User: A loop glutamate of the target, a universal stress protein from Pseudomonadota, faces arginines on this 94-residue minibinder. What surrounds it?

Target: MYKRILVAIDGSDTSRHAFDAALALAKEHGAELQPFYVVENAAIYYNVPGYDPSVLRDQLVAQGNALAADFTKLMQAAGVKGATVMSEASSINDVSTLILDGAKAFGADLLVLGTHGRRGFRRLVLGSIAEQCVRHATLPVLLIPAAAHTDADQDL

Starting binder: PSLKEMAAAVESPEDLLALVREFLRQVNEELAKTKDPKKRKLYKALSHVLAAMEKKTIKVINDHENPEENEELFEAMARRSKPLIQIFDNAAAQ

Computed backbone of the complex, before any changes:
Amino acid sequence: MYKRILVAIDGSDTSRHAFDAALALAKEHGAELQPFYVVENAAIYYNVPGYDPSVLRDQLVAQGNALAADFTKLMQAAGVKGATVMSEASSINDVSTLILDGAKAFGADLLVLGTHGRRGFRRLVLGSIAEQCVRHATLPVLLIPAAAHTDADQDL
Amino acid sequence: PSLKEMAAAVESPEDLLALVREFLRQVNEELAKTKDPKKRKLYKALSHVLAAMEKKTIKVINDHENPEENEELFEAMARRSKPLIQIFDNAAAQ
């Protein structure tokens, strides 16, 4: 069914669960998997006058490259084709827009996202990035909720 | 607890504020100790960003007028704290 799967990642446990689900699906379907990582420059959101964002940017990009290499290694170990792609958000870009554009550029037929099941969030218990992706997506979206407090003890 | 452990436990803007304050304290402590110009530049950059995050987090906690906008800002700040912690931990561990 699915042949080209894009999964949004950020190194969090939530995104790792989404990656693991996407990896399993890609293996089952013989699909190509593309993890998609967005580098976010923190200074862009805080409007810090006189701050040179390049000081932290290079470190954030290096971090993203290391994370991308790790996910690619996991895919190689599982026998799943693909490579991690990075994209950098600017002060005028939206993370969800970059993910959706990345899915289009990859020719994805499935987008996989992690969500967090935090109480007190708006009515859908979705992160703002996942909500925006679902709202504007033109392809199937698979949402992988955080593994809250369910089966951690069962791995003993 | 380590900054990493605190970041993993963040569930609310109050949790984030506690993390940002401890992170800022540790960054300033390392800045005071080092004479390495590259590290000093990095720690100053971290300090500026963390001070801005603290200010914005306090506004998120106190502003009840825009809950949707505040949730998005909280999530964005929480999401960004982990990469910054890794940058700091790597530099401090040299």

Reply: That glutamate is target E40, and it pairs with R79 and R80 on the binder's fourth helix. The third helix lies against target Y46, Y51, V55 and L56. All structures and binding effects here are computed, not measured.

User: Binder A45 nestles against target Y51, V55 and L56, while R80 contacts target E40, A42 and Y45. What does A45F/R80D do?

Reply: Predicted binding is far weaker, and the starting design stays the incumbent. No reliable binding geometry emerges. Phenylalanine may crowd its site and aspartate may repel target E40, but their effects cannot be separated.

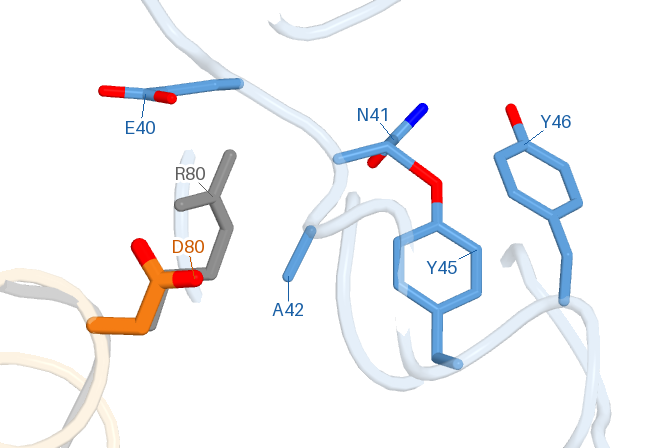
R80D near target E40, A42 and Y45, with the old side chain gray, the new one orange and target residues blue. Each close-up shows one of several predicted models, with close polar atoms joined by dashes; the text follows the consensus of the predictions, so the two can differ.

User: What about A45Q/E68M, changing that alanine and a fourth-helix glutamate with no stable contact?

Reply: Predicted affinity holds level, so neither substitution is kept. Q45 hydrogen-bonds to the target backbone at Y51, D52, V55 and L56, while M68 finds no partner. Burying a polar amide may cost what those bonds repay.

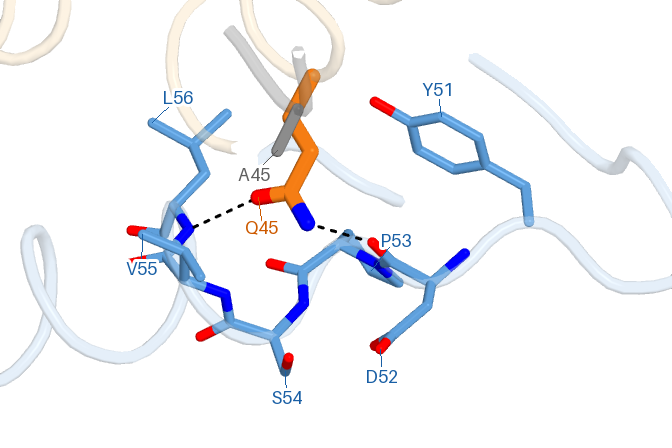
A45Q beside target Y51, D52, V55 and L56.

User: And E11G/E68W? Neither glutamate, in a binder loop and the fourth helix respectively, has a steady partner.

Reply: The pair is predicted to be harmless, but is not adopted. G11 grazes target R119 and W68 rests on target E131, contacts probably too peripheral to matter.

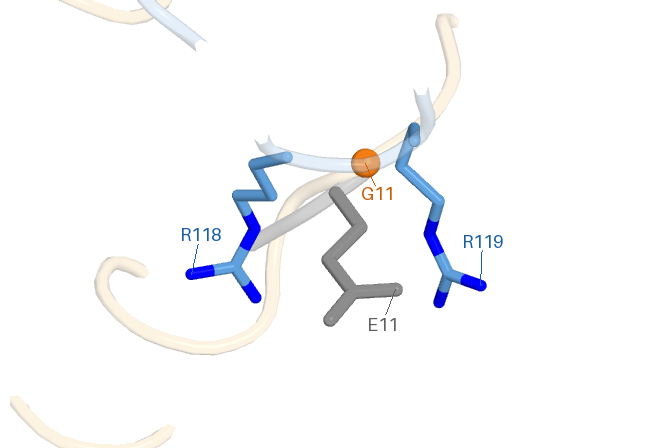
E11G near target R118 and R119.

User: Binder R79 pairs with target E40 and leans on I129, while I87 lies against target Q59 and L60. How does R79K/I87S fare?

Reply: It ranks far worse and is dropped. The binder shifts: K79 forms salt bridges with target D10 and E40 but leaves I129, and S87 hydrogen-bonds to target Q63 but leaves L60. Lost nonpolar packing at either position could be responsible.

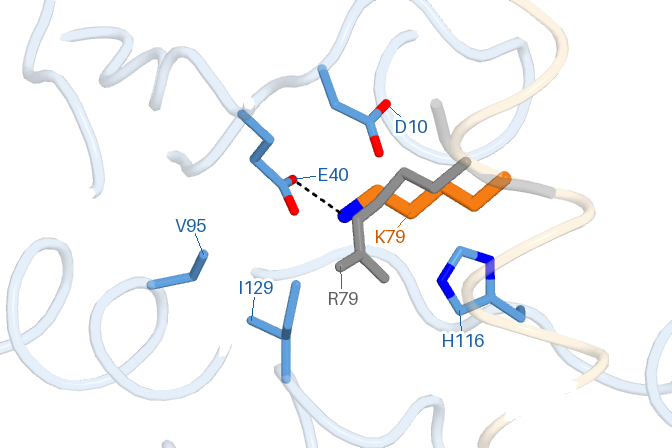
R79K among target D10, E40 and I129.

User: Binder H48, in the third helix, has no lasting contact, and the backbone of P83, in the fourth, hydrogen-bonds to target Q63. What comes of H48F/P83K?

Reply: Predicted binding is stronger, making this design the incumbent. F48 settles against target V48 and Y51. K83 keeps the backbone bond and adds a salt bridge to target E40. Either contact could help, as could removing proline from a helix.

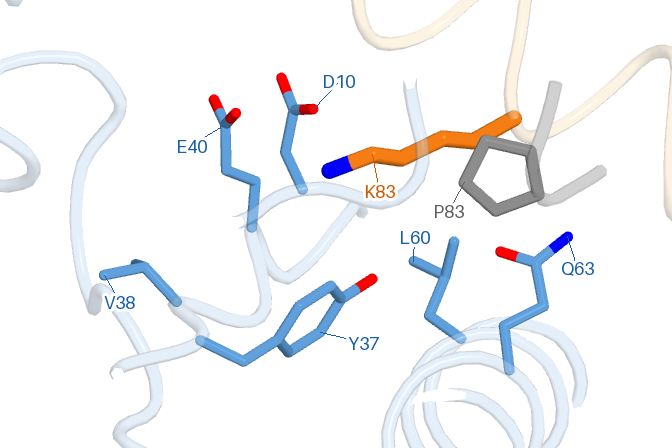
P83K with target E40, L60 and Q63.

User: In the incumbent, R80 rests on target A42 and Y45, and E71 has no regular partner. What about E71W/R80M?

Reply: Predicted affinity rises, and both substitutions carry forward. W71 only brushes target S128, whereas M80 fits against target E40, N41, A42 and L60. With K83 also supplying charge, a nonpolar chain plausibly suits position 80, though its effect is not isolated.

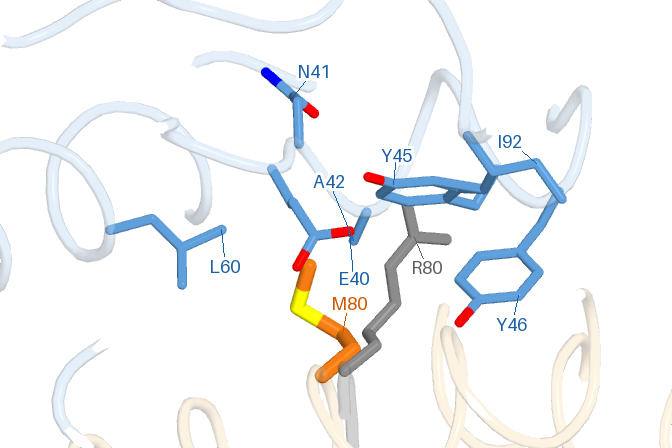
R80M among target E40, N41, A42 and L60.

User: Binder M53, in the third helix, now touches target Y46, and K83 contacts target E40, L60 and Q63. What follows from M53V/K83M?

Reply: This design is predicted to bind more weakly, so the incumbent stands. V53 loses the tyrosine. M83 retains target L60 and Q63 but cannot form the salt bridge. Either loss might explain the decline.

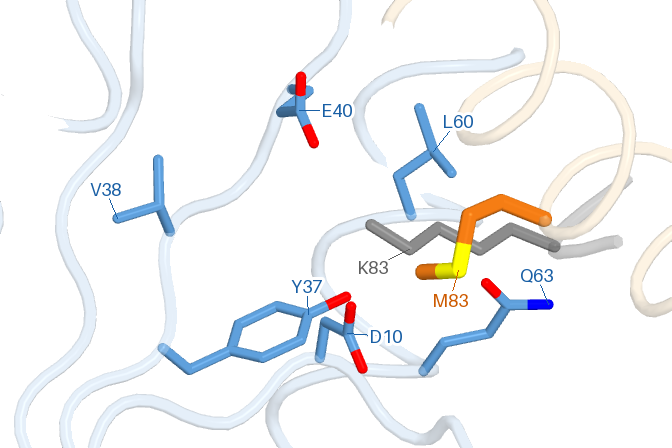
K83M facing target E40, L60 and Q63.

User: Does F48H/A92L matter? Binder F48 covers target V48 and Y51, while A92, near the C-terminus, has no consistent contact.

Reply: Predicted binding is essentially unchanged, and neither is retained. H48 only skims those residues and L92 engages nothing. This suggests that K83 contributed more than F48 when they arrived together.

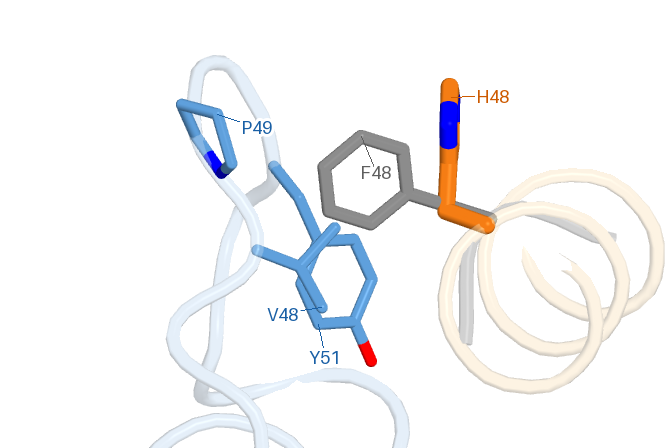
F48H beside target V48 and Y51.

User: Take M53Y/E72A/M80L. Binder M53 touches target Y46, E72 grazes target I92, N93, S128 and Q132, and M80 sits by target E40, N41, A42 and L60.

Reply: It ranks about level, leaving the incumbent in place. Y53 and L80 both meet target A43, L80 keeps L60, and A72 brushes target S128. Leucine seems a workable nonpolar alternative at position 80.

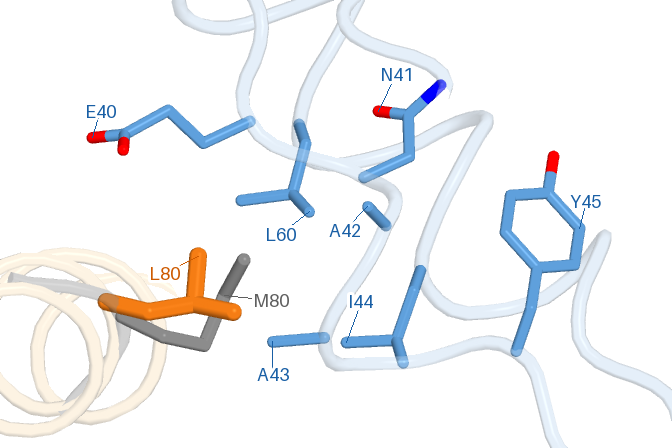
M80L near target A42, A43 and L60.

User: What of E11N/E72Y, changing the unpartnered loop glutamate and the one grazing target I92, N93, S128 and Q132?

Reply: Predicted affinity hardly moves, so neither stays. N11 has no partner. Y72 lies against those same residues and hydrogen-bonds to the target I92 backbone, but binder M53, K56 and M77 lose target Y46, perhaps cancelling the gain.

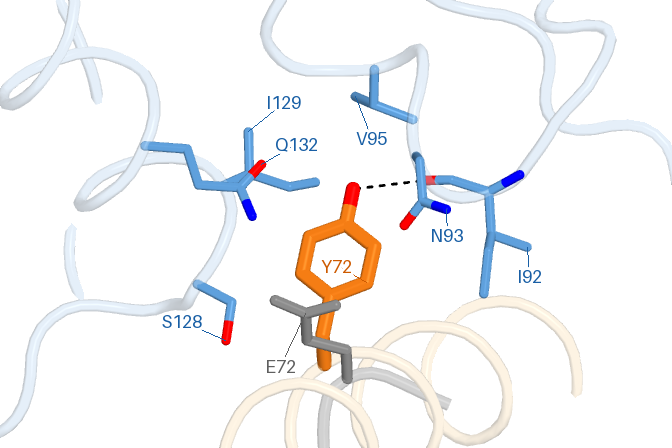
E72Y against target I92, N93, S128 and Q132.

User: How about F48H/K83R, given F48 on target V48 and Y51, and K83 at target E40, L60 and Q63?

Reply: The substitutions are predicted to be neutral, and the incumbent remains. H48 keeps target Y51, and R83 reproduces the lysine's contacts, so either long, positive side chain apparently serves.

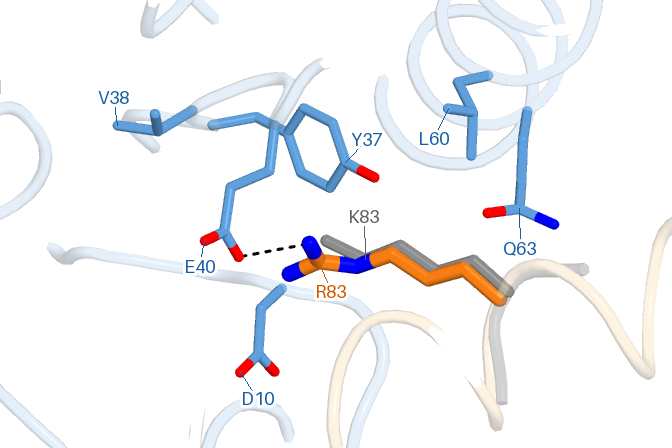
K83R alongside target E40, L60 and Q63.

User: Binder L46 leans on target L56, and R79 still spans target E40 and I129. What happens with L46T/R79M?

Reply: Predicted affinity falls, and the design is set aside. T46 scarcely reaches target L56, while M79 touches target D10 and gives up E40 and I129. Both replacements of R79 lose I129, hinting that arginine's shape matters, although each comes with another substitution that reduces packing.

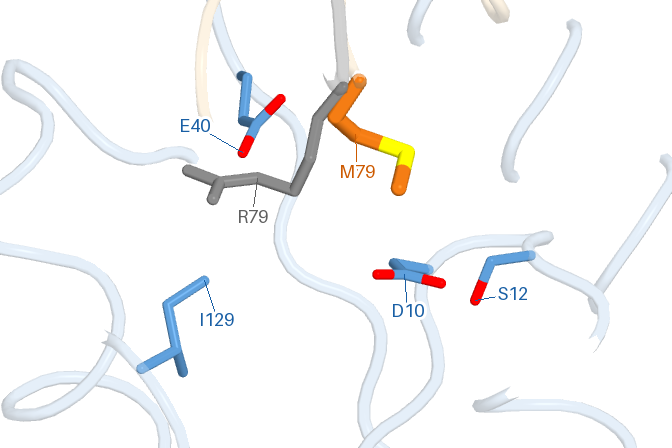
R79M near target D10, E40 and I129.

User: Consider A52G/W71Q/E72M. All make only glancing contacts: A52 with target Y46 and V48, W71 with S128, and E72 with I92, N93, S128 and Q132.

Reply: The design is predicted to bind more tightly and becomes the incumbent. G52 grazes target Y45, Q71 still skims S128, and M72 rests on N93. Binder M53 and K56 move from target Y46 to Y45, and E75 gains target G127. Glycine may let the helix reseat, but no substitution can be credited alone.

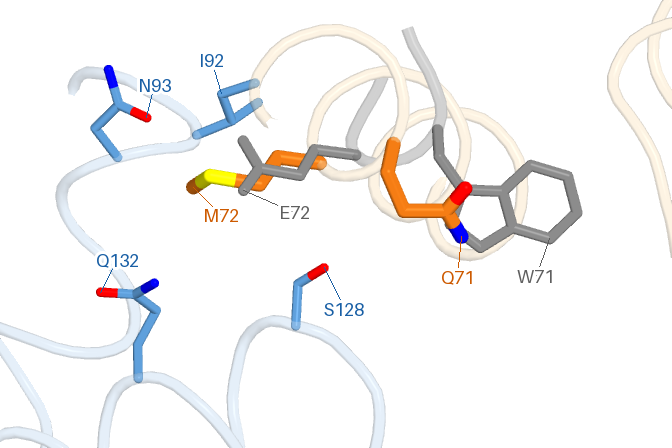
E72M and W71Q near target I92, N93, S128 and Q132.

User: With M72 on target N93, and K83 at target E40, L60 and Q63, what does M72E/K83Y do?

Reply: Predicted binding stays about the same, and neither is adopted. E72 touches only lightly, suggesting that methionine is dispensable. Y83 keeps target L60 and Q63 and hydrogen-bonds to E40, so a neutral donor may stand in for the charge.

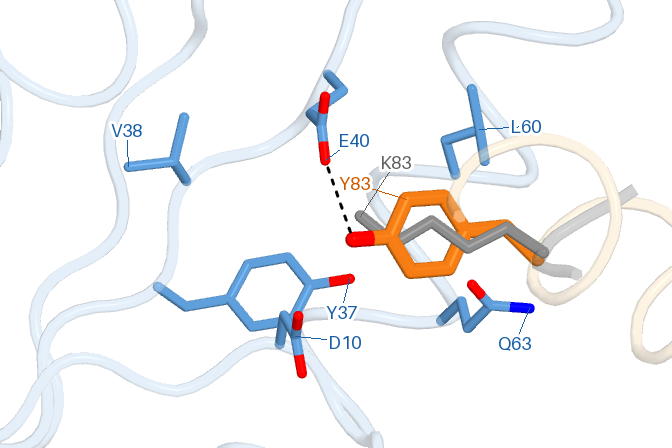
K83Y with target E40, L60 and Q63.

User: And F48H/M72A/K83R? Here F48 touches target Y51, M72 meets N93, and K83 holds its usual partners.

Reply: It ranks alongside the incumbent without replacing it. H48 contacts target V48 and Y51, A72 brushes I92 and S128, and R83 preserves the E40 salt bridge. Binder E11 loses a salt bridge to target R119 at no evident cost.

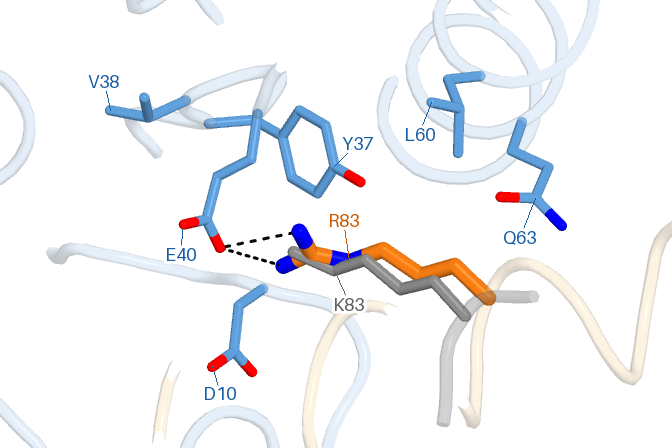
K83R beside target E40, L60 and Q63.

User: Which design is best overall, and what does this target want?

Reply: The best carries H48F/A52G/E71Q/E72M/R80M/P83K. It ranks far better than the start, with a confidently predicted interface.

Final binder: PSLKEMAAAVESPEDLLALVREFLRQVNEELAKTKDPKKRKLYKALSFVLAGMEKKTIKVINDHENPEENQMLFEAMARMSKKLIQIFDNAAAQ

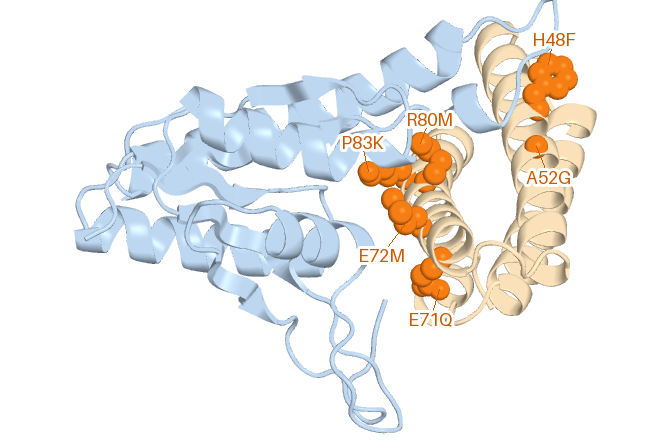
The final complex, with the target pale blue, the binder pale orange and side chains changed from the start as orange spheres.

The predictions favor polar partners for target E40, surrounded by nonpolar packing. On the binder, that means arginine at 79, a long hydrogen-bond donor at 83 (lysine, arginine or tyrosine), and methionine or leucine at 80. Binder L46, V49, L84 and I87 cover the patch around target L56 and L60, M53 and M77 meet target Y45, and E75 hydrogen-bonds to target S128, though several of these are never varied. Positions 11, 48, 68 and 72 appear tolerant.

The predictions disfavor designs that replace R79, shorten L46, M53 or I87, or introduce phenylalanine at 45, aspartate at 80 or methionine at 83. Each of those warnings rests on paired substitutions, so the individual blame remains uncertain.